# Fitting a minibinder to a DUF4166 surface

The target, a DUF4166 domain-containing protein from Planctomycetia, poses a mixed chemical problem. Its site combines aromatic and aliphatic side chains with arginines, histidines and exposed backbone, much of it in loops. A binder has to cover the oily parts while leaving the polar groups with partners or with access to water.

Target sequence: MGSEFARLHSRIQEQYGITSVSQSAFIGRGVMEEVWHGRWYTVPFLFLGATRRILFPETGRGIPFEIRNYAYLDDLGRETVTWKRVFEFPRRTRDFDEYFVYSERQGGPVLYAGTHQHLSVDLVFEAATDGSLVVTTTRQQVHVGPFSIPFPRFFSGDAWVRESFDEERQCFLVDVAISNRFWGRILGYRGWFRLERVSCSLEDIPDGVHPIRVVGRH

The binder has 64 residues and meets the site with an N-terminal loop and two helices.

Starting binder: RENMDVTSDNDRELTRLMLVYGKFWYELAQAMLKEAGAPQSEFDQFEREYKDEVKQLNAVLAAN

The predicted pose of the binder on its target:
């Protein structure tokens, strides 16, 4: 992120700046005011993703939301931040676990989705003029066993994420839209959350934060 | 943590589901391109990408 990082709002810099040596984690709660998905034909794909804790088919308004960020070194020695997200829908909760991984070998940050890291996504981070973070996605791959397979371009989820800090409300605002050029809107959510930095040694990291499987992207 | 070079039952299940859903979406997208009057080059590119993806997914299922 480099020079883009320095232009972000200080609270966003704080959130994205934890490392394996920070002795800190973030715990946050809020509300996703809207959670939506696209047309009927996207639902089977979202159910597939839910089996791997990648996306979900549920929708709603006023959905209680929890986020926890933990930093550590993974089994390959890479700086990793797990983003554990919980959406508390009326009929069930859904987990959405992502792993932000930085490696000089890989040339920058990569997002791995799901506890088995079946999906990886290359990210582009930009700072908007108001200090908000805008994230877009590029290359996507599916990792199964020794195979890394390009995700089919006609079915890929192109994500656009904006995160900002609202000074009056003292909270983070998030807006996520995943779309495809043929299928249109696939899934998204918009809402707010508040974060607290808490003391957290590597030994304090709860079970289930580390992915079940770690994938080195080649 | 599992060795990433070994294909697990979880990996095989995901692969089978991708083949099933991929076929559904390939056929739907093909119909939509035809209805829109898309040029033959778009059909050819879409077909090549789909066939290549299917080949790679089947290789996963054939591994140990």

All structures and changes in binding described here are computed, not measured. Each design is compared with the parent sequence, meaning the best one up to that point, and edits always refer to the binder.

## The faces of the two helices

Does D11L/E49W weaken the interaction with the target?

Prediction: Yes, it is expected to weaken it. In the parent sequence, Asp11 hydrogen-bonds to target His118 and the Gly145 backbone and pairs with target Arg213, while binder Glu49 pairs with target Arg153. Hydrophobic replacements cannot make these salt bridges, a plausible cost. The variant cannot be placed reliably on the target, however, so its contacts are unknown, and neither edit can be blamed alone.

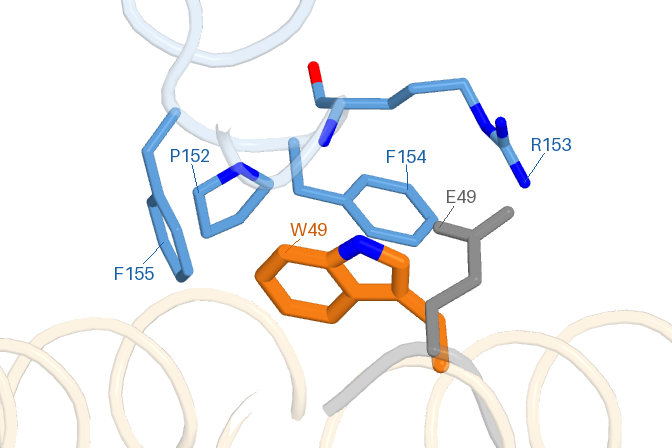
E49W, with the variant laid onto the earlier design's pose, showing the old side chain in gray, the new in orange, and target Pro152, Arg153, Phe154 and Phe155 in blue. In every panel, a dashed line is a polar contact in that particular model; only those that persist from model to model count as bonds in the text.

Does the W25Y design bind better or worse than the parent sequence?

Prediction: Far better; modelled binding improves greatly, and W25Y is carried forward. On helix 1, Trp25 hydrogen-bonds to the backbone of target Tyr41 and lies against target Phe45 and Phe155. Tyrosine bonds to the backbone of both Tyr41 and Phe45, and contacts those residues and target Trp183. Its smaller ring and hydroxyl, which can both donate and accept, probably suit a spot where backbone is exposed among aromatics.

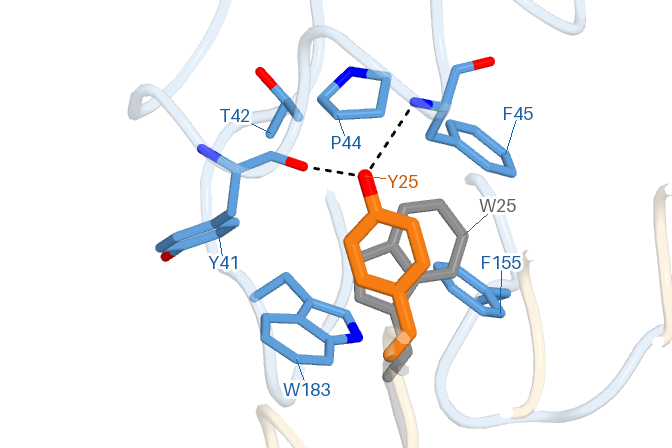
W25Y among target Tyr41, Phe45, Phe155 and Trp183.

Is V6Y/G22F worth pursuing for binding?

Prediction: Not for binding, which is computed to be about the same. Binder loop position 6 only grazes target Gly145 and Pro146 as either residue. On helix 1, Gly22 has no steady partner, and phenylalanine there merely brushes target Phe45 and Phe151. The added rings seem to cover too little surface to matter.

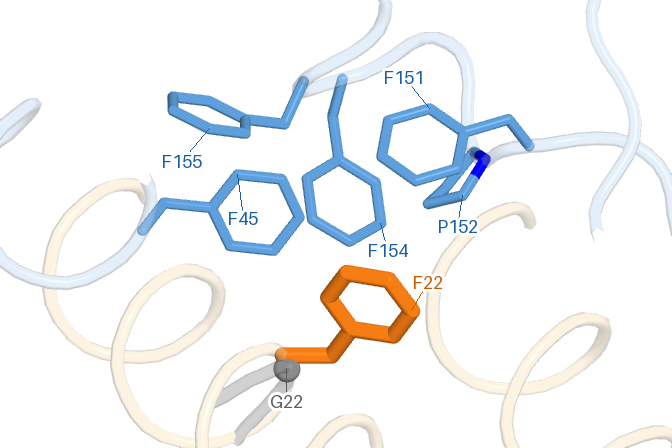
G22F near target Phe45, Phe151 and Phe155.

Does E53W weaken the interaction?

Prediction: No, the modelled interaction tightens, and E53W joins the parent sequence. Glu53 on helix 2 rests on target Pro152 without forming a salt bridge. Tryptophan keeps that contact and reaches target Phe155, while binder Tyr50 gains contact with target Phe154. A broad ring likely suits this nonpolar patch better than a carboxylate does.

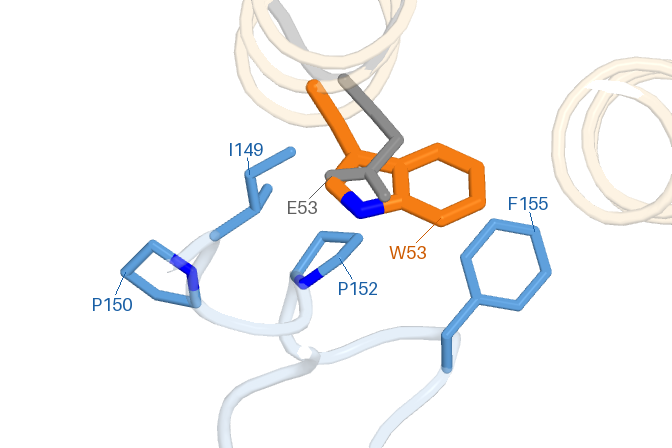
E53W beside target Ile149, Pro150, Pro152 and Phe155.

## Around the target's arginines

Does M4E bind better or worse than the parent sequence?

Prediction: Neither; expected binding is about the same. Met4, in the binder's loop, leans on target Arg213. Glutamate instead touches target Val215, hydrogen-bonds to the Gly216 backbone and pairs with Arg217. The new polar bonds may only repay the cost of drawing a charge away from water.

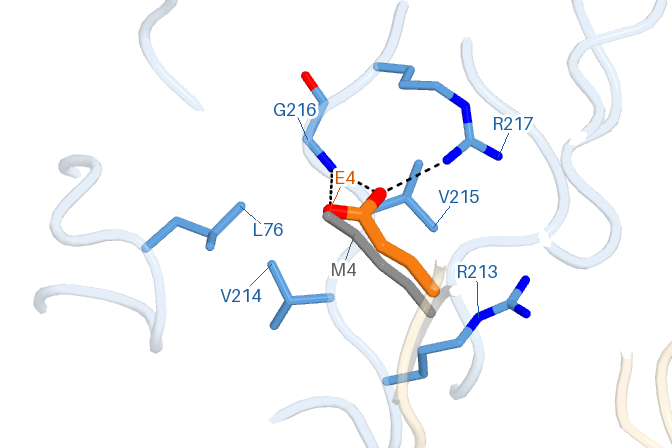
M4E along the target loop from Arg213 to Arg217.

Is E49D worth pursuing for binding?

Prediction: No, computed binding is essentially unchanged. Aspartate on helix 2 keeps glutamate's salt bridge to target Arg153 and its contact with Phe154, but loses the hydrogen bond to the Arg153 backbone. Either length of acid appears to serve.

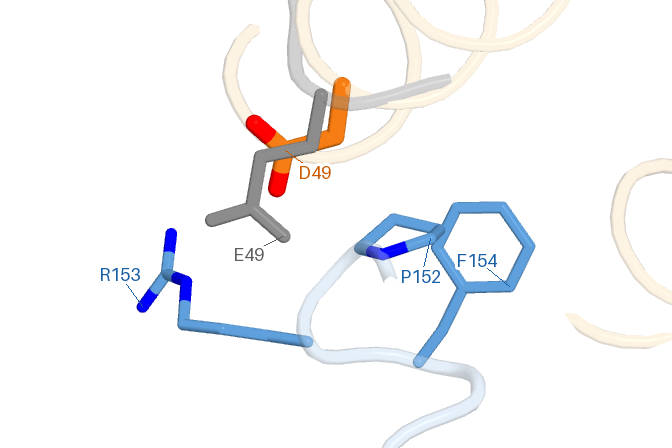
E49D beside target Pro152, Arg153 and Phe154.

Does D11S/A59Y weaken the interaction?

Prediction: Yes, it is expected to weaken it greatly. Ser11 on helix 1 still touches target Val144 but loses aspartate's bonds to His118, Gly145 and Arg213. On helix 2, Tyr59 settles against target Phe147, which alanine hardly reaches. Loss of the polar network is the likelier cause, though the edits are not tested separately.

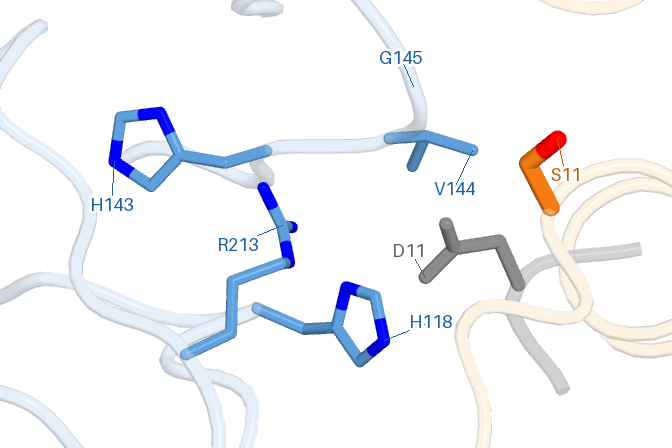
D11S among target His118, Val144, Gly145 and Arg213.

Would R1K bind better or worse than the parent sequence?

Prediction: Neither; the two are modelled to bind about equally. At the binder's N-terminus, lysine keeps the salt bridge to target Asp75, but gives up arginine's packing there and its hydrogen bond to target His210. Those extras seem to contribute little.

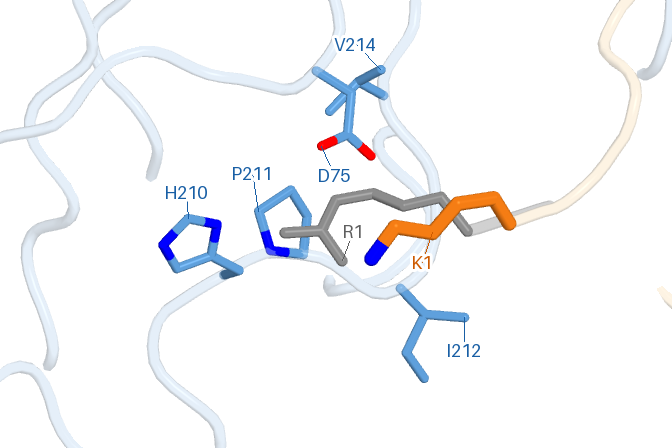
R1K near target Asp75, His210 and Ile212.

Is Q45E worth pursuing for binding?

Prediction: Not for binding, which is expected to stay level. Gln45 on helix 2 skims target Arg153, whereas glutamate pairs with both Arg153 and Arg181. Water competes well for surface charges, which may explain why the new salt bridges bring no clear gain.

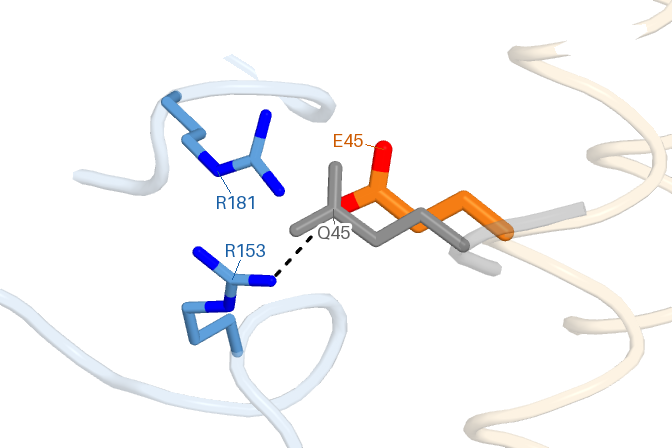
Q45E with target Arg153 and Arg181.

Does L14Y weaken the interaction?

Prediction: Yes, the computed interaction weakens. Leu14 on helix 1 sits against target Arg52 and His118. Tyrosine keeps both and adds target Val142, so the contacts do not explain the drop. Its bulk or its hydroxyl may be awkward to accommodate here.

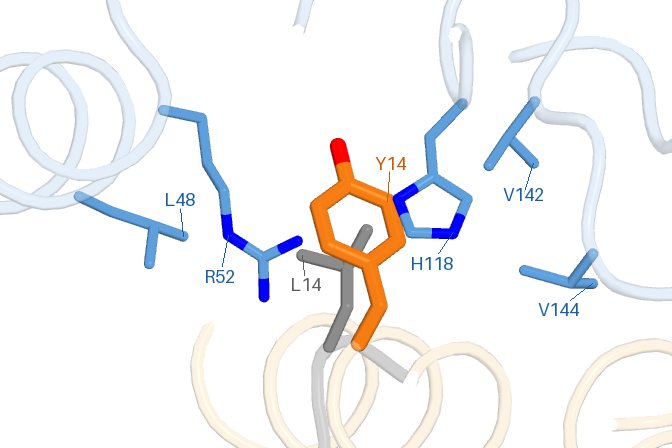
L14Y among target Leu48, Arg52, His118 and Val142.

## The N-terminal loop and helix 2

Does R1H bind better or worse than the parent sequence?

Prediction: Neither; modelled binding is about the same. Histidine has no lasting contact with the target, giving up arginine's links to target Asp75 and His210. Together with R1K, this suggests that even the terminal salt bridge is dispensable.

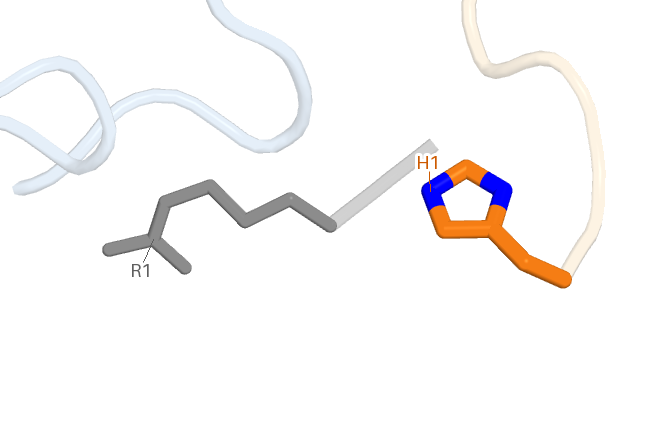
R1H, with the old binder laid onto the new pose and no target residue close enough to draw.

Is F46R worth pursuing for binding?

Prediction: No, expected binding hardly moves. Phe46 on helix 2 contacts target Phe154 and Phe182, and arginine retains only Phe154. Despite its aromatic neighbours, this position does not seem to need a ring.

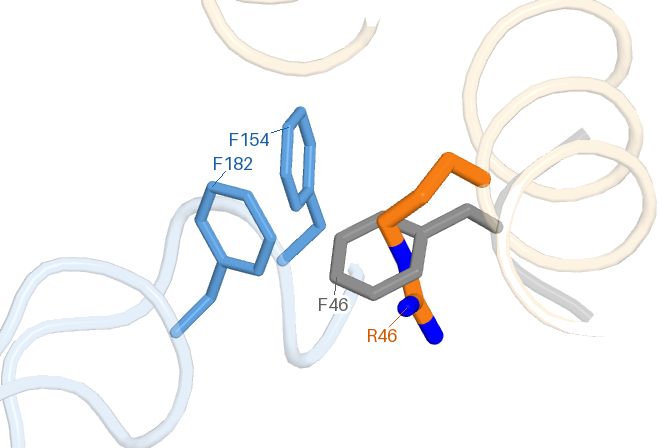
F46R beside target Phe154 and Phe182.

Does M4P/F46T weaken the interaction?

Prediction: No, the modelled interaction becomes much tighter, and both edits are carried forward. Binder Pro4 keeps methionine's contact with target Arg213 and adds Val214, while neighbouring binder Asp5 gains a salt bridge to target Arg217. Binder Thr46 only brushes target Phe154 and Phe182, where phenylalanine rested, and several helix 1 contacts shift. Proline may steady the loop, and threonine may let the helices settle differently, but neither edit can take the credit alone.

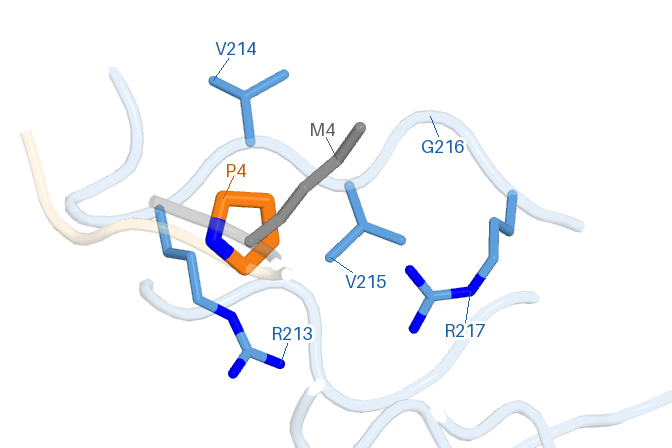
M4P along the target loop from Arg213 to Arg217.

## Along helix 1

Does D5L/M32I bind better or worse than the parent sequence?

Prediction: Neither; computed binding is similar. Binder loop position 5 trades its salt bridge with target Arg217 for contact with Pro146. On helix 1, Ile32 keeps methionine's contacts with target Phe182 and Trp183 but loses Tyr41. Either both changes are minor or they offset each other.

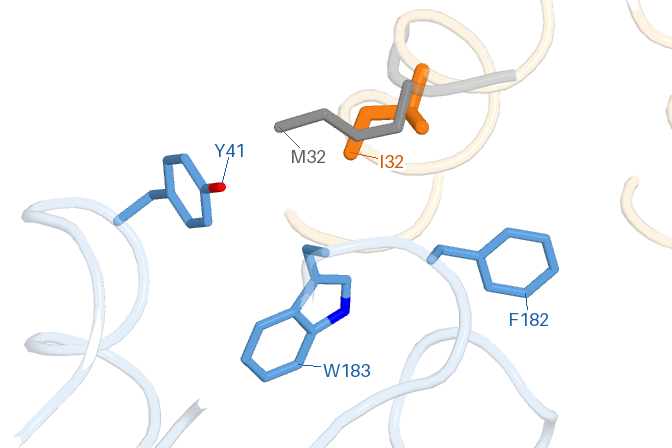
M32I among target Tyr41, Phe182 and Trp183.

Is N10S worth pursuing for binding?

Prediction: Not for binding, which is modelled as essentially unchanged. Binder Asn10 hydrogen-bonds to target Arg52, while the shorter serine scarcely reaches Arg52 or His118. That bond appears to be worth little.

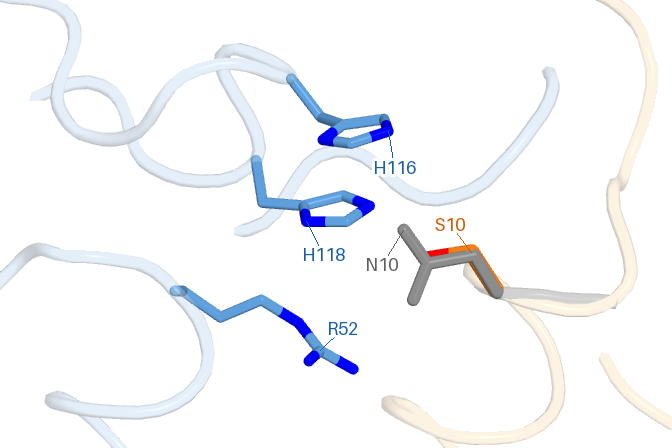
N10S near target Arg52, His116 and His118.

Does L14F/A29L weaken the interaction?

Prediction: Yes, the interaction is expected to weaken. Binder Phe14 adds target Leu48 and Val142 to leucine's contacts, and binder Leu29 reaches target Phe154 and Trp183 as well as alanine's partner, Phe182. Meanwhile, binder Phe24 and Met32 lose target Tyr41, and binder Pro4 loses target Arg213. Added bulk may disturb the wider fit. That would agree with L14Y, although A29L could also be responsible.

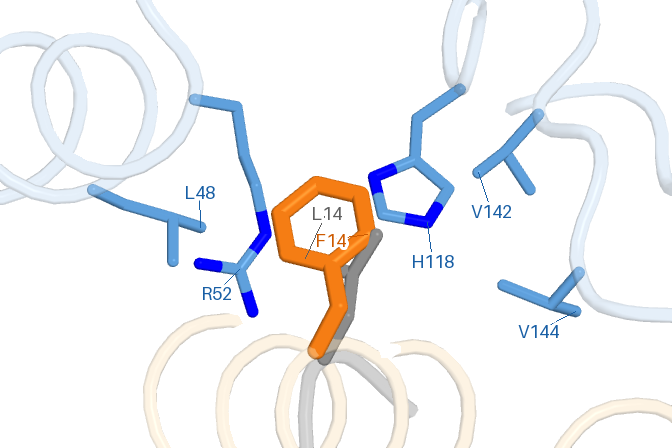
L14F among target Leu48, Arg52, His118 and Val142.

Does L33K bind better or worse than the parent sequence?

Prediction: Far worse; computed binding drops sharply. Both side chains lie against target Phe182, but lysine brings a charge to a hydrophobic contact, probably at a high cost in lost hydration. Elsewhere, binder Tyr21 and Phe24 lose target Phe155 and Tyr41, respectively, and binder Glu42 loses its salt bridge to target Arg153.

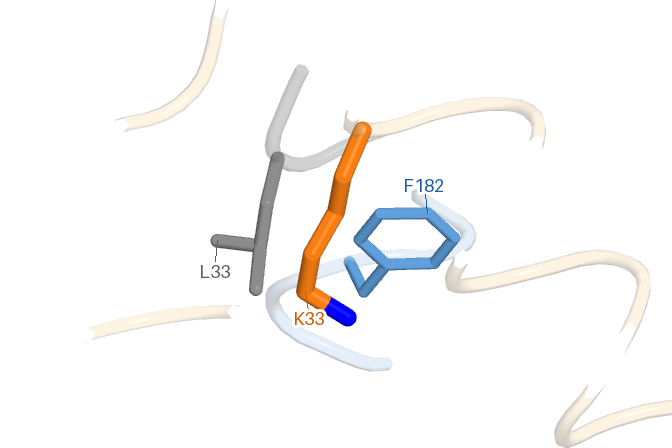
L33K beside target Phe182.

## The whole interface

The best design overall carries M4P/W25Y/F46T/E53W. It has a confidently modelled interface and is predicted to bind far better than the starting binder.

Final binder: RENPDVTSDNDRELTRLMLVYGKFYYELAQAMLKEAGAPQSEFDQTEREYKDWVKQLNAVLAAN

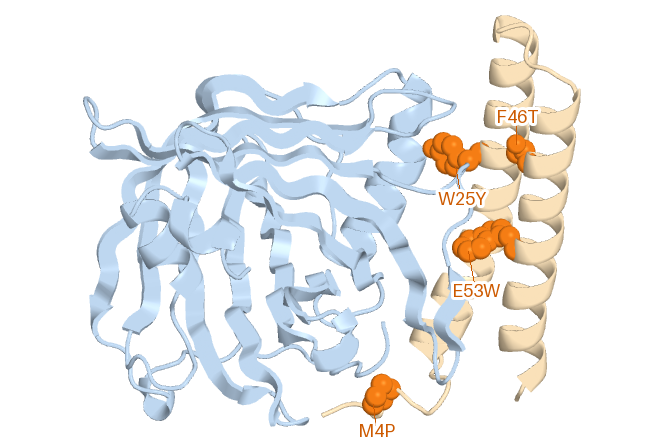
The whole final complex, with the target in pale blue, the binder in pale orange and the side chains that differ from the start as orange spheres.

The predictions favor a binder that covers the target's aromatic surface with well-matched side chains. The clearest cases are binder Tyr25, whose ring packs while its hydroxyl reaches target backbone, and Trp53, which spreads over the target patch around Pro152 and Phe155. They also favor leucine at binder position 33 against target Phe182, and leucine at 14 beside target Arg52 and His118. Binder Pro4 and Thr46 are favored as a pair.

Among the binder's polar residues, Asp11 looks the most worth keeping, although it is only ever replaced alongside another edit. Either acid serves at position 49, opposite target Arg153, and positions 1, 10 and 45 tolerate the edits tried.

The predictions argue against lysine at binder position 33, aromatic bulk at 14, and stripping the polar network from 11. They also caution against adding contacts for their own sake, since an extra ring or salt bridge often leaves modelled binding no better.